The surface covered by this nanobody (VHH) is a patch of helices and adjoining loops, part nonpolar and part charged, on a Cro/C1-type HTH DNA-binding domain-containing protein from Filimonas zeae. All structures and outcomes here were computed, and none was measured.

Target sequence: MITEPPFSTAKKLIDSGHIQNIKDLLDTVPKTRLARAMKTAPERFNKLIENPPLFTFEDAYKIADLIGVDERTLVLIIHEEKVRQQQFKEKAQKTKTKK

Starting nanobody: QVQLVESGGGLVQAGGSLRLSCAASGFTLSTAGSHWYRQAPGKEREWVAAIFRGTGITHYADSVKGRFTISRDNAKNTVYLQMNSLKPEDTAVYYCNVIDYPSSSSDETYWGQGTQVTVSA

Backbone model:
């Protein structure tokens, strides 16, 4: 567990329910800092963020351990990011259909 | 070049108010997560408040909730921290922190140089 900002800030915001998806997490923890802490290549981490179903459970557990939050909570945050991105894609498809 | 410049600090009596500003140049604050941190002498830097990109949803540390308000003026590309009912324990250097993440390659984290707030008893 990393006990210093921005990781300690992320723990507070996850525990309080303010961070509910990866987009919210990355408003607090720089993407490059998180990838480095995970010992994951930046290109791989970018792919995970852009396509959340590619996150493995191992990836989720590693992030949860780094931040010091419950593993189930982190898995849910990743799932909610998938949901958020799917809703965005559905809205974009409706806009194209209306034209 | 990206630059964050804090201002608005000073000496104030307990119970008083100050408004801190963090003016950004070289990037757009509305696409970034913005935070205020503070560091008192001999203590670790502590998080104070956040305003998330896009939605403008705000978050506060328990120690400042109800007294401090973070806000963003997109036209001025500036983040503010309104500090009311100040206490001596709010004495610290206050830092603006911005996380800007372009869509595809990397994020950037920026820190201002800080502004001193001193609250006398």
């Amino acid at each position: 567990m990393i006990t210093e900002p921005p990781f300690s800030t992320a723990k507070k915001l996850i525990d309080s329910g303010h961070i509910q998806n990866i987009k919210d997490l990355l408003d607090t923890v720089p993407k490059t800092r998180l990838a480095r802490a995970m010992k994951t290549a930046p290109e791989r981490f970018n792919k995970l963020i852009e396509n959340p179903p590619l996150f493995t459970f191992e990836d989720a557990y590693k992030i949860a351990d780094l931040i010091g939050v419950d593993e189930r909570t982190l898995v849910l945050i990743i799932h909610e990011e998938k949901v958020r991105q799917q809703q965005f894609k559905e809205k974009a498809q409706k806009t194209k259909t209306k034209k | 070049q990206v630059q964050l410049v804090e201002s608005g600090g000073g000496l104030v009596q307990a119970g008083g108010s100050l408004r801190l500003s963090c003016a950004a140049s070289g990037f757009t604050l509305s696409t970034a997560g913005s935070h205020w941190y503070r560091q008192a002498p001999g203590k670790e830097r502590e998080w104070v408040a956040a305003i998330f990109r896009g939605t403008g949803i705000t978050h506060y540390a328990d120690s400042v909730k109800g007294r401090f308000t973070i806000s963003r003026d997109n036209a001025k590309n500036t983040v503010y921290l309104q500090m009311n009912s100040l206490k001596p324990e709010d004495t610290a250097v206050y830092y603006c922190n911005v996380i800007d993440y372009p869509s595809s390659s990397s994020d950037e984290t920026y820190w201002g140089q800080g502004t001193q707030v001193t609250v006398s008893a």

Residues are numbered sequentially along each chain, not by an antibody scheme. Substitutions were made in the nanobody, and each design was compared with the parent sequence, meaning the best one up to that point.

## Design 1: Y101T + S106D

The CDR3 pair Y101T + S106D was predicted to be harmless. Position 101 exchanged contact with target L26 for K31, and D106 leaned on target T32, which serine had only grazed. Binder R53 and T109 lost contact with target K23 and P30, respectively. Gains and losses may have cancelled, and the parent sequence stayed.

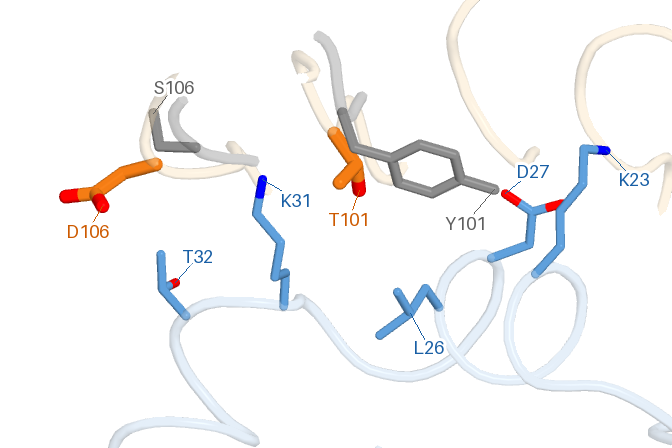
Y101T + S106D near target K23, L26, D27, K31 and T32, with old side chains gray, new ones orange and target residues blue. Throughout, dashed lines are the polar contacts of just the one model drawn; the description keeps to bonds found in a majority of the models.

## Design 2: H35Y + D107Q

H35Y + D107Q ranked far worse. In CDR1, H35 had touched target T28 and hydrogen-bonded to the D27 backbone. In CDR3, D107 had lain against target P30, K31 and T32, hydrogen-bonding to the latter two. The variant could not be placed reliably; either larger side chain might have disrupted these bonds.

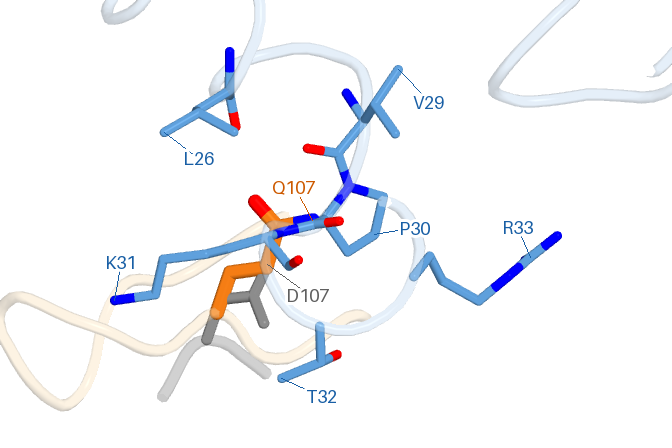
D107Q overlaid on the parent's pose, near target P30, K31 and T32.

## Design 3: F52Y + S103T

Predicted binding was much weaker with F52Y + S103T. F52 in CDR2 had nestled among target L13, I19, D24 and D27, while S103 in CDR3 only brushed E50. An added hydroxyl might fit poorly in the ring's partly nonpolar site, but no dependable pose showed which substitution mattered.

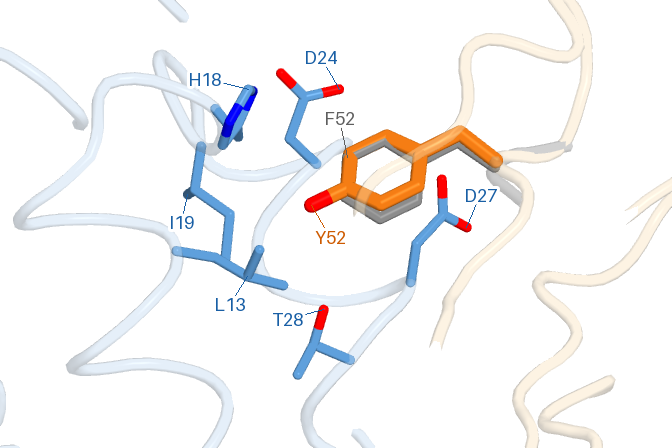
F52Y overlaid on the parent's pose, among target L13, I19, D24 and D27.

## Design 4: G33R + D107E

G33R + D107E was far inferior by the score. G33 in CDR1 had scarcely reached target D27. Arginine could complement that acid but needs much more room, and glutamate at 107 could overshoot the hydrogen bonds to target K31 and T32. Both explanations remained tentative, since the binding position was uncertain.

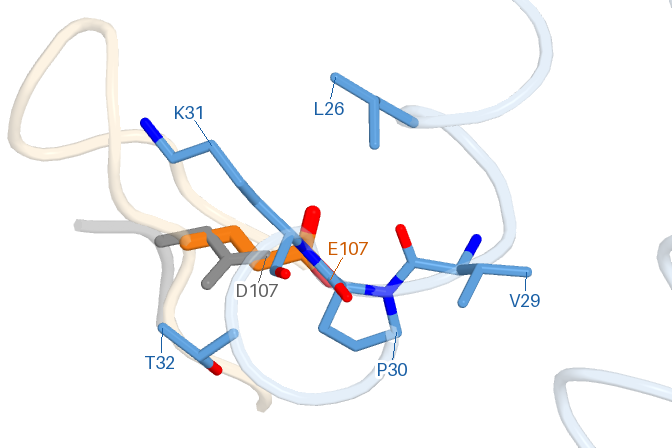
D107E overlaid on the parent's pose, near target P30, K31 and T32.

## Design 5: F52Y + R53K

With F52Y + R53K, the modelled interface deteriorated sharply. R53 in CDR2 had formed a salt bridge with target D27 while lying against the like-charged K23. Lysine retains the charge but offers fewer hydrogen bonds. No trustworthy pose emerged, and the recurrence of F52Y cast suspicion on tyrosine without isolating it.

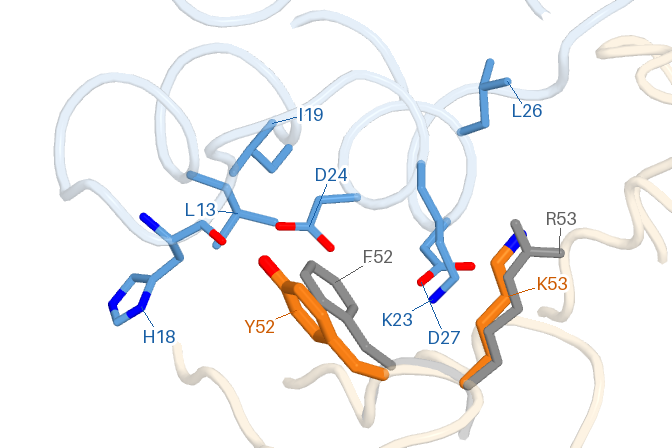
F52Y + R53K overlaid on the parent's pose, near target L13, I19, K23, D24 and D27.

## Design 6: Y101F

Y101F ranked about level with the parent sequence and was not kept. The ring still rested on target L26, so its hydroxyl appeared dispensable here. Binder G33 and R53 gained hydrogen bonds to target D27 and K23, respectively, and W47 reached K12, while D107 lost its hold on P30 and K31.

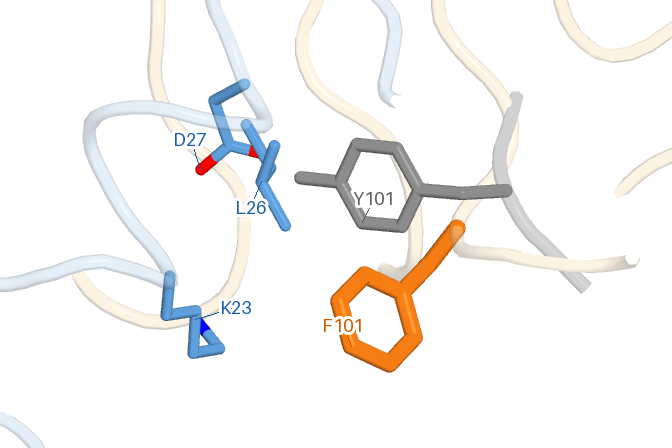
Y101F beside target K23, L26 and D27.

## Design 7: S105Q

S105Q left predicted binding essentially unchanged and was set aside. The backbone of this CDR3 serine had hydrogen-bonded to target N46, whereas glutamine merely skimmed T32. Binder F52 and H59 also slipped off target L13. The N46 bond therefore seemed expendable.

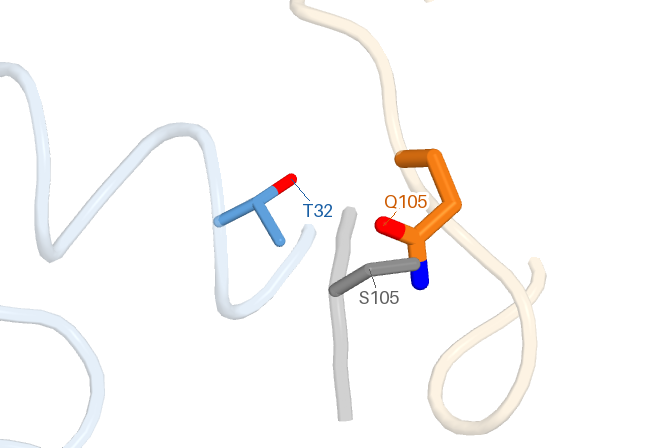
S105Q near target T32, with the old binder overlaid on the new pose.

## Design 8: H59S

H59S was predicted to be harmful. This CDR2 histidine had touched target L13 and H18 and hydrogen-bonded to H18. Serine was probably too short to do both jobs, although the variant's placement was too uncertain to confirm it.

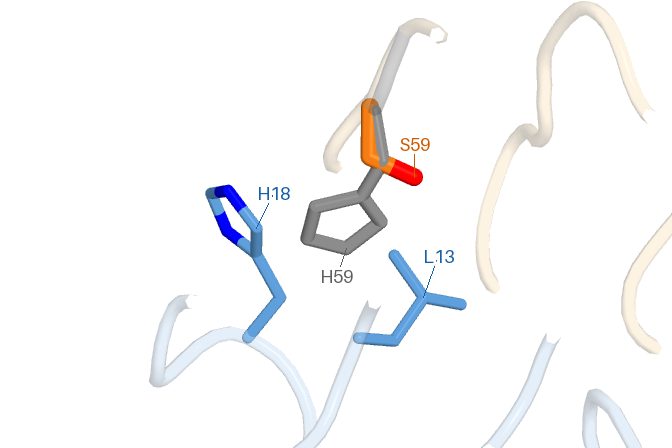
H59S overlaid on the parent's pose, beside target L13 and H18.

## Design 9: T109E

The modelled interface improved with T109E, which became the parent sequence. Glutamate at this CDR3 position preserved threonine's contact with target P30 and added a salt bridge to R33. The backbone of binder S104 also gained a hydrogen bond to target K31. The longer, acidic side chain plausibly helped by reaching a previously unused positive charge.

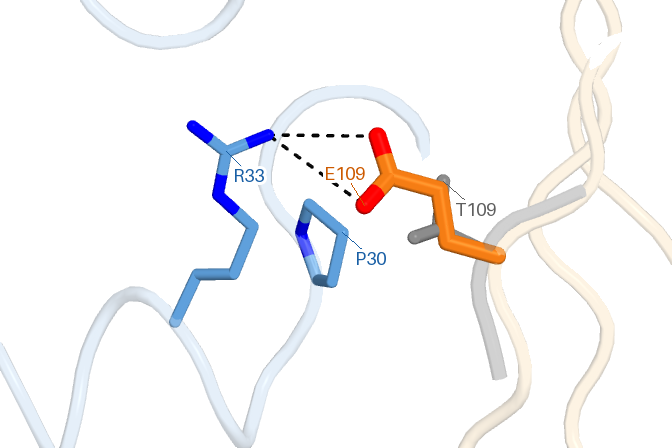
T109E beside target P30 and R33.

## Design 10: G33A + R53P

G33A + R53P ranked better, and both substitutions were carried forward. Alanine pressed against target D27 more fully than glycine had. Proline still touched D27 but gave up arginine's salt bridge and backbone hydrogen bond, along with its proximity to the like-charged K23. Binder I99 gained contact with target D27, and CDR3 hydrogen bonds rearranged. Closer packing may have offset the lost bonds, but neither substitution could be credited alone.

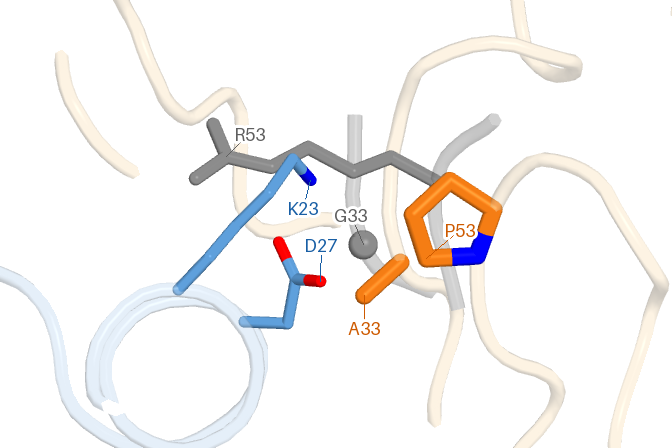
G33A + R53P near target K23 and D27.

## Design 11: A33H

A33H made predicted binding far weaker. Alanine had fitted against target D27, and with histidine the model found no convincing arrangement. The ring was probably too bulky for that spot.

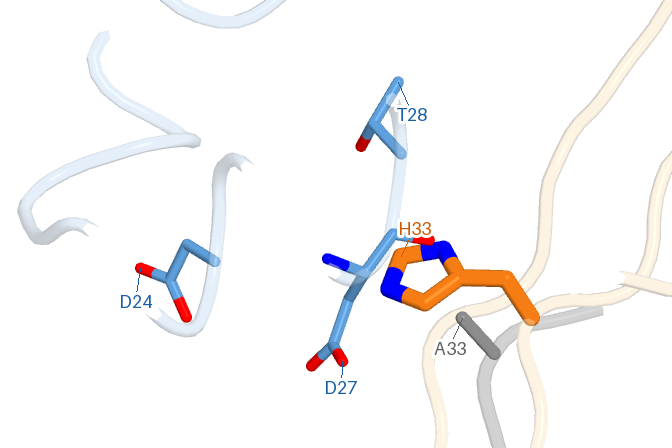
A33H overlaid on the parent's pose, near target D24, D27 and T28.

## Design 12: P53R + G54S

P53R + G54S was superior by the score and became the parent sequence. Arginine recovered its salt bridge and backbone hydrogen bond to target D27, now with A33 alongside. In CDR2, S54 lightly touched target K23, where glycine had made no lasting contact. Binder Y101 gained hydrogen bonds to the target backbone at L26 and K31. The restored bonds may have helped, though serine's share was not separated.

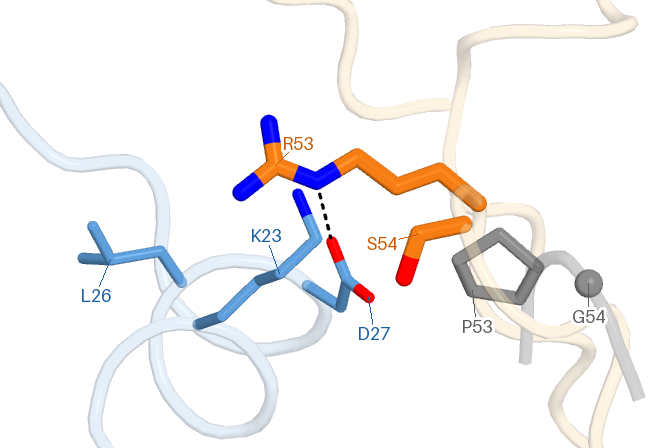
P53R + G54S near target K23, L26 and D27.

## Design 13: A33H + R53E

A33H + R53E was predicted to be very harmful. Histidine hydrogen-bonded to target D27, and glutamate replaced the D27 salt bridge with one to K23, while binder F52 lost contact with target D24. These reasonable-looking contacts did not explain the drop. A33H had already been damaging alone, so the effect of glutamate remained unclear.

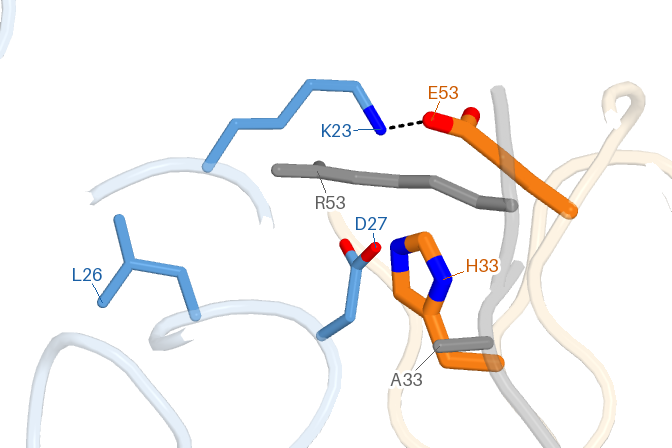
A33H + R53E near target K23, L26 and D27.

## Design 14: I99P

The modelled interface deteriorated greatly with I99P. Like isoleucine, proline at this CDR3 position touched target T28 and P30, but binder Y101 lost its contact with L26 and its hydrogen bonds to the L26 and K31 backbone. Proline's constrained backbone may have redirected the loop.

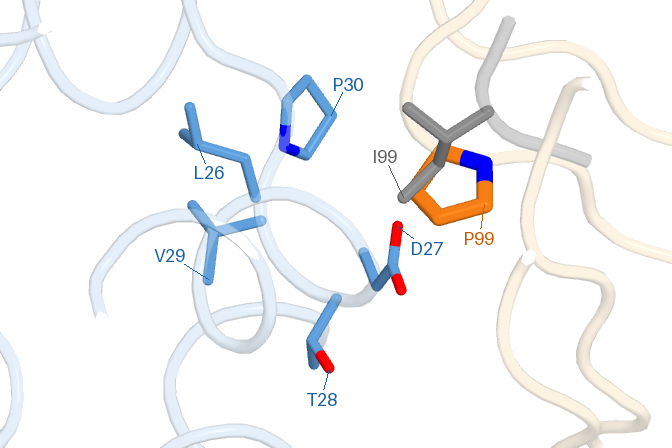
I99P beside target L26, D27, T28, V29 and P30.

## Design 15: F52L

F52L ranked far worse. Phenylalanine had spanned target D24 and D27 in the parent sequence, while leucine reached only D27. This single substitution suggested that hydrophobicity alone was insufficient and that the broad, flat ring mattered.

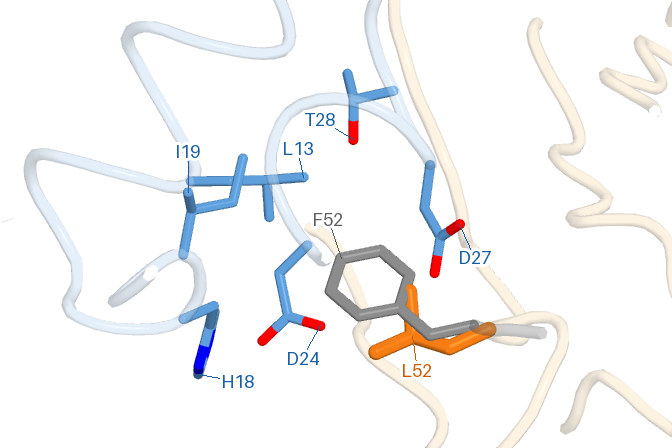
F52L among target L13, H18, I19, D24, D27 and T28.

## Design 16: S54W

S54W was predicted to be harmless but was not adopted. Tryptophan lay against target K23, which serine had hardly reached, and the backbone of binder R53 gained a hydrogen bond to it. The position appeared to have room for bulk without rewarding it.

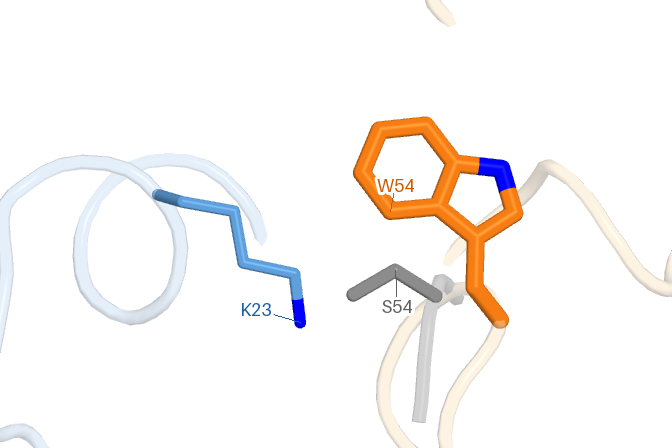
S54W beside target K23.

## The best design and what the target favors

Design 12, carrying G33A + G54S + T109E relative to the start, was best overall. It ranked far better than the starting nanobody, and its interface was predicted with confidence.

Final sequence: QVQLVESGGGLVQAGGSLRLSCAASGFTLSTAASHWYRQAPGKEREWVAAIFRSTGITHYADSVKGRFTISRDNAKNTVYLQMNSLKPEDTAVYYCNVIDYPSSSSDEEYWGQGTQVTVSA

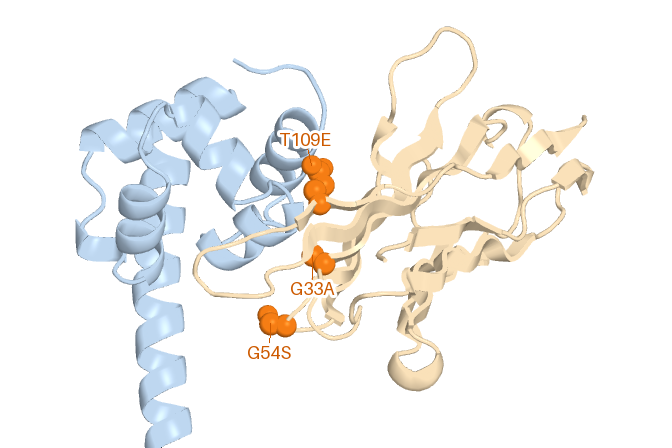
The final complex, with the target pale blue, the binder pale orange and side chains differing from the start as orange spheres.

The predictions favor a close fit around target D27, with a small residue such as alanine at binder position 33, histidine at 35 and phenylalanine at 52. Arginine at 53 supplied a salt bridge there, although a proline-containing design also fared well.

Along the target's T28 to R33 stretch, they favor isoleucine at binder position 99, aspartate at 107 hydrogen-bonding to T32, and glutamate at 109 pairing with R33. That glutamate was the only gain traced to a single substitution. Elsewhere, binder H59 suited target L13 and H18, while the untested framework residues Y37 and W47 covered target P5, T9 and L13. Binder positions 54, 101, 105 and 106 tolerated the changes tried.

The predictions argue against histidine at 33, leucine at 52, serine at 59 and proline at 99. G33R, H35Y, F52Y, D107Q and D107E also warrant caution, though each was tested only in pairs.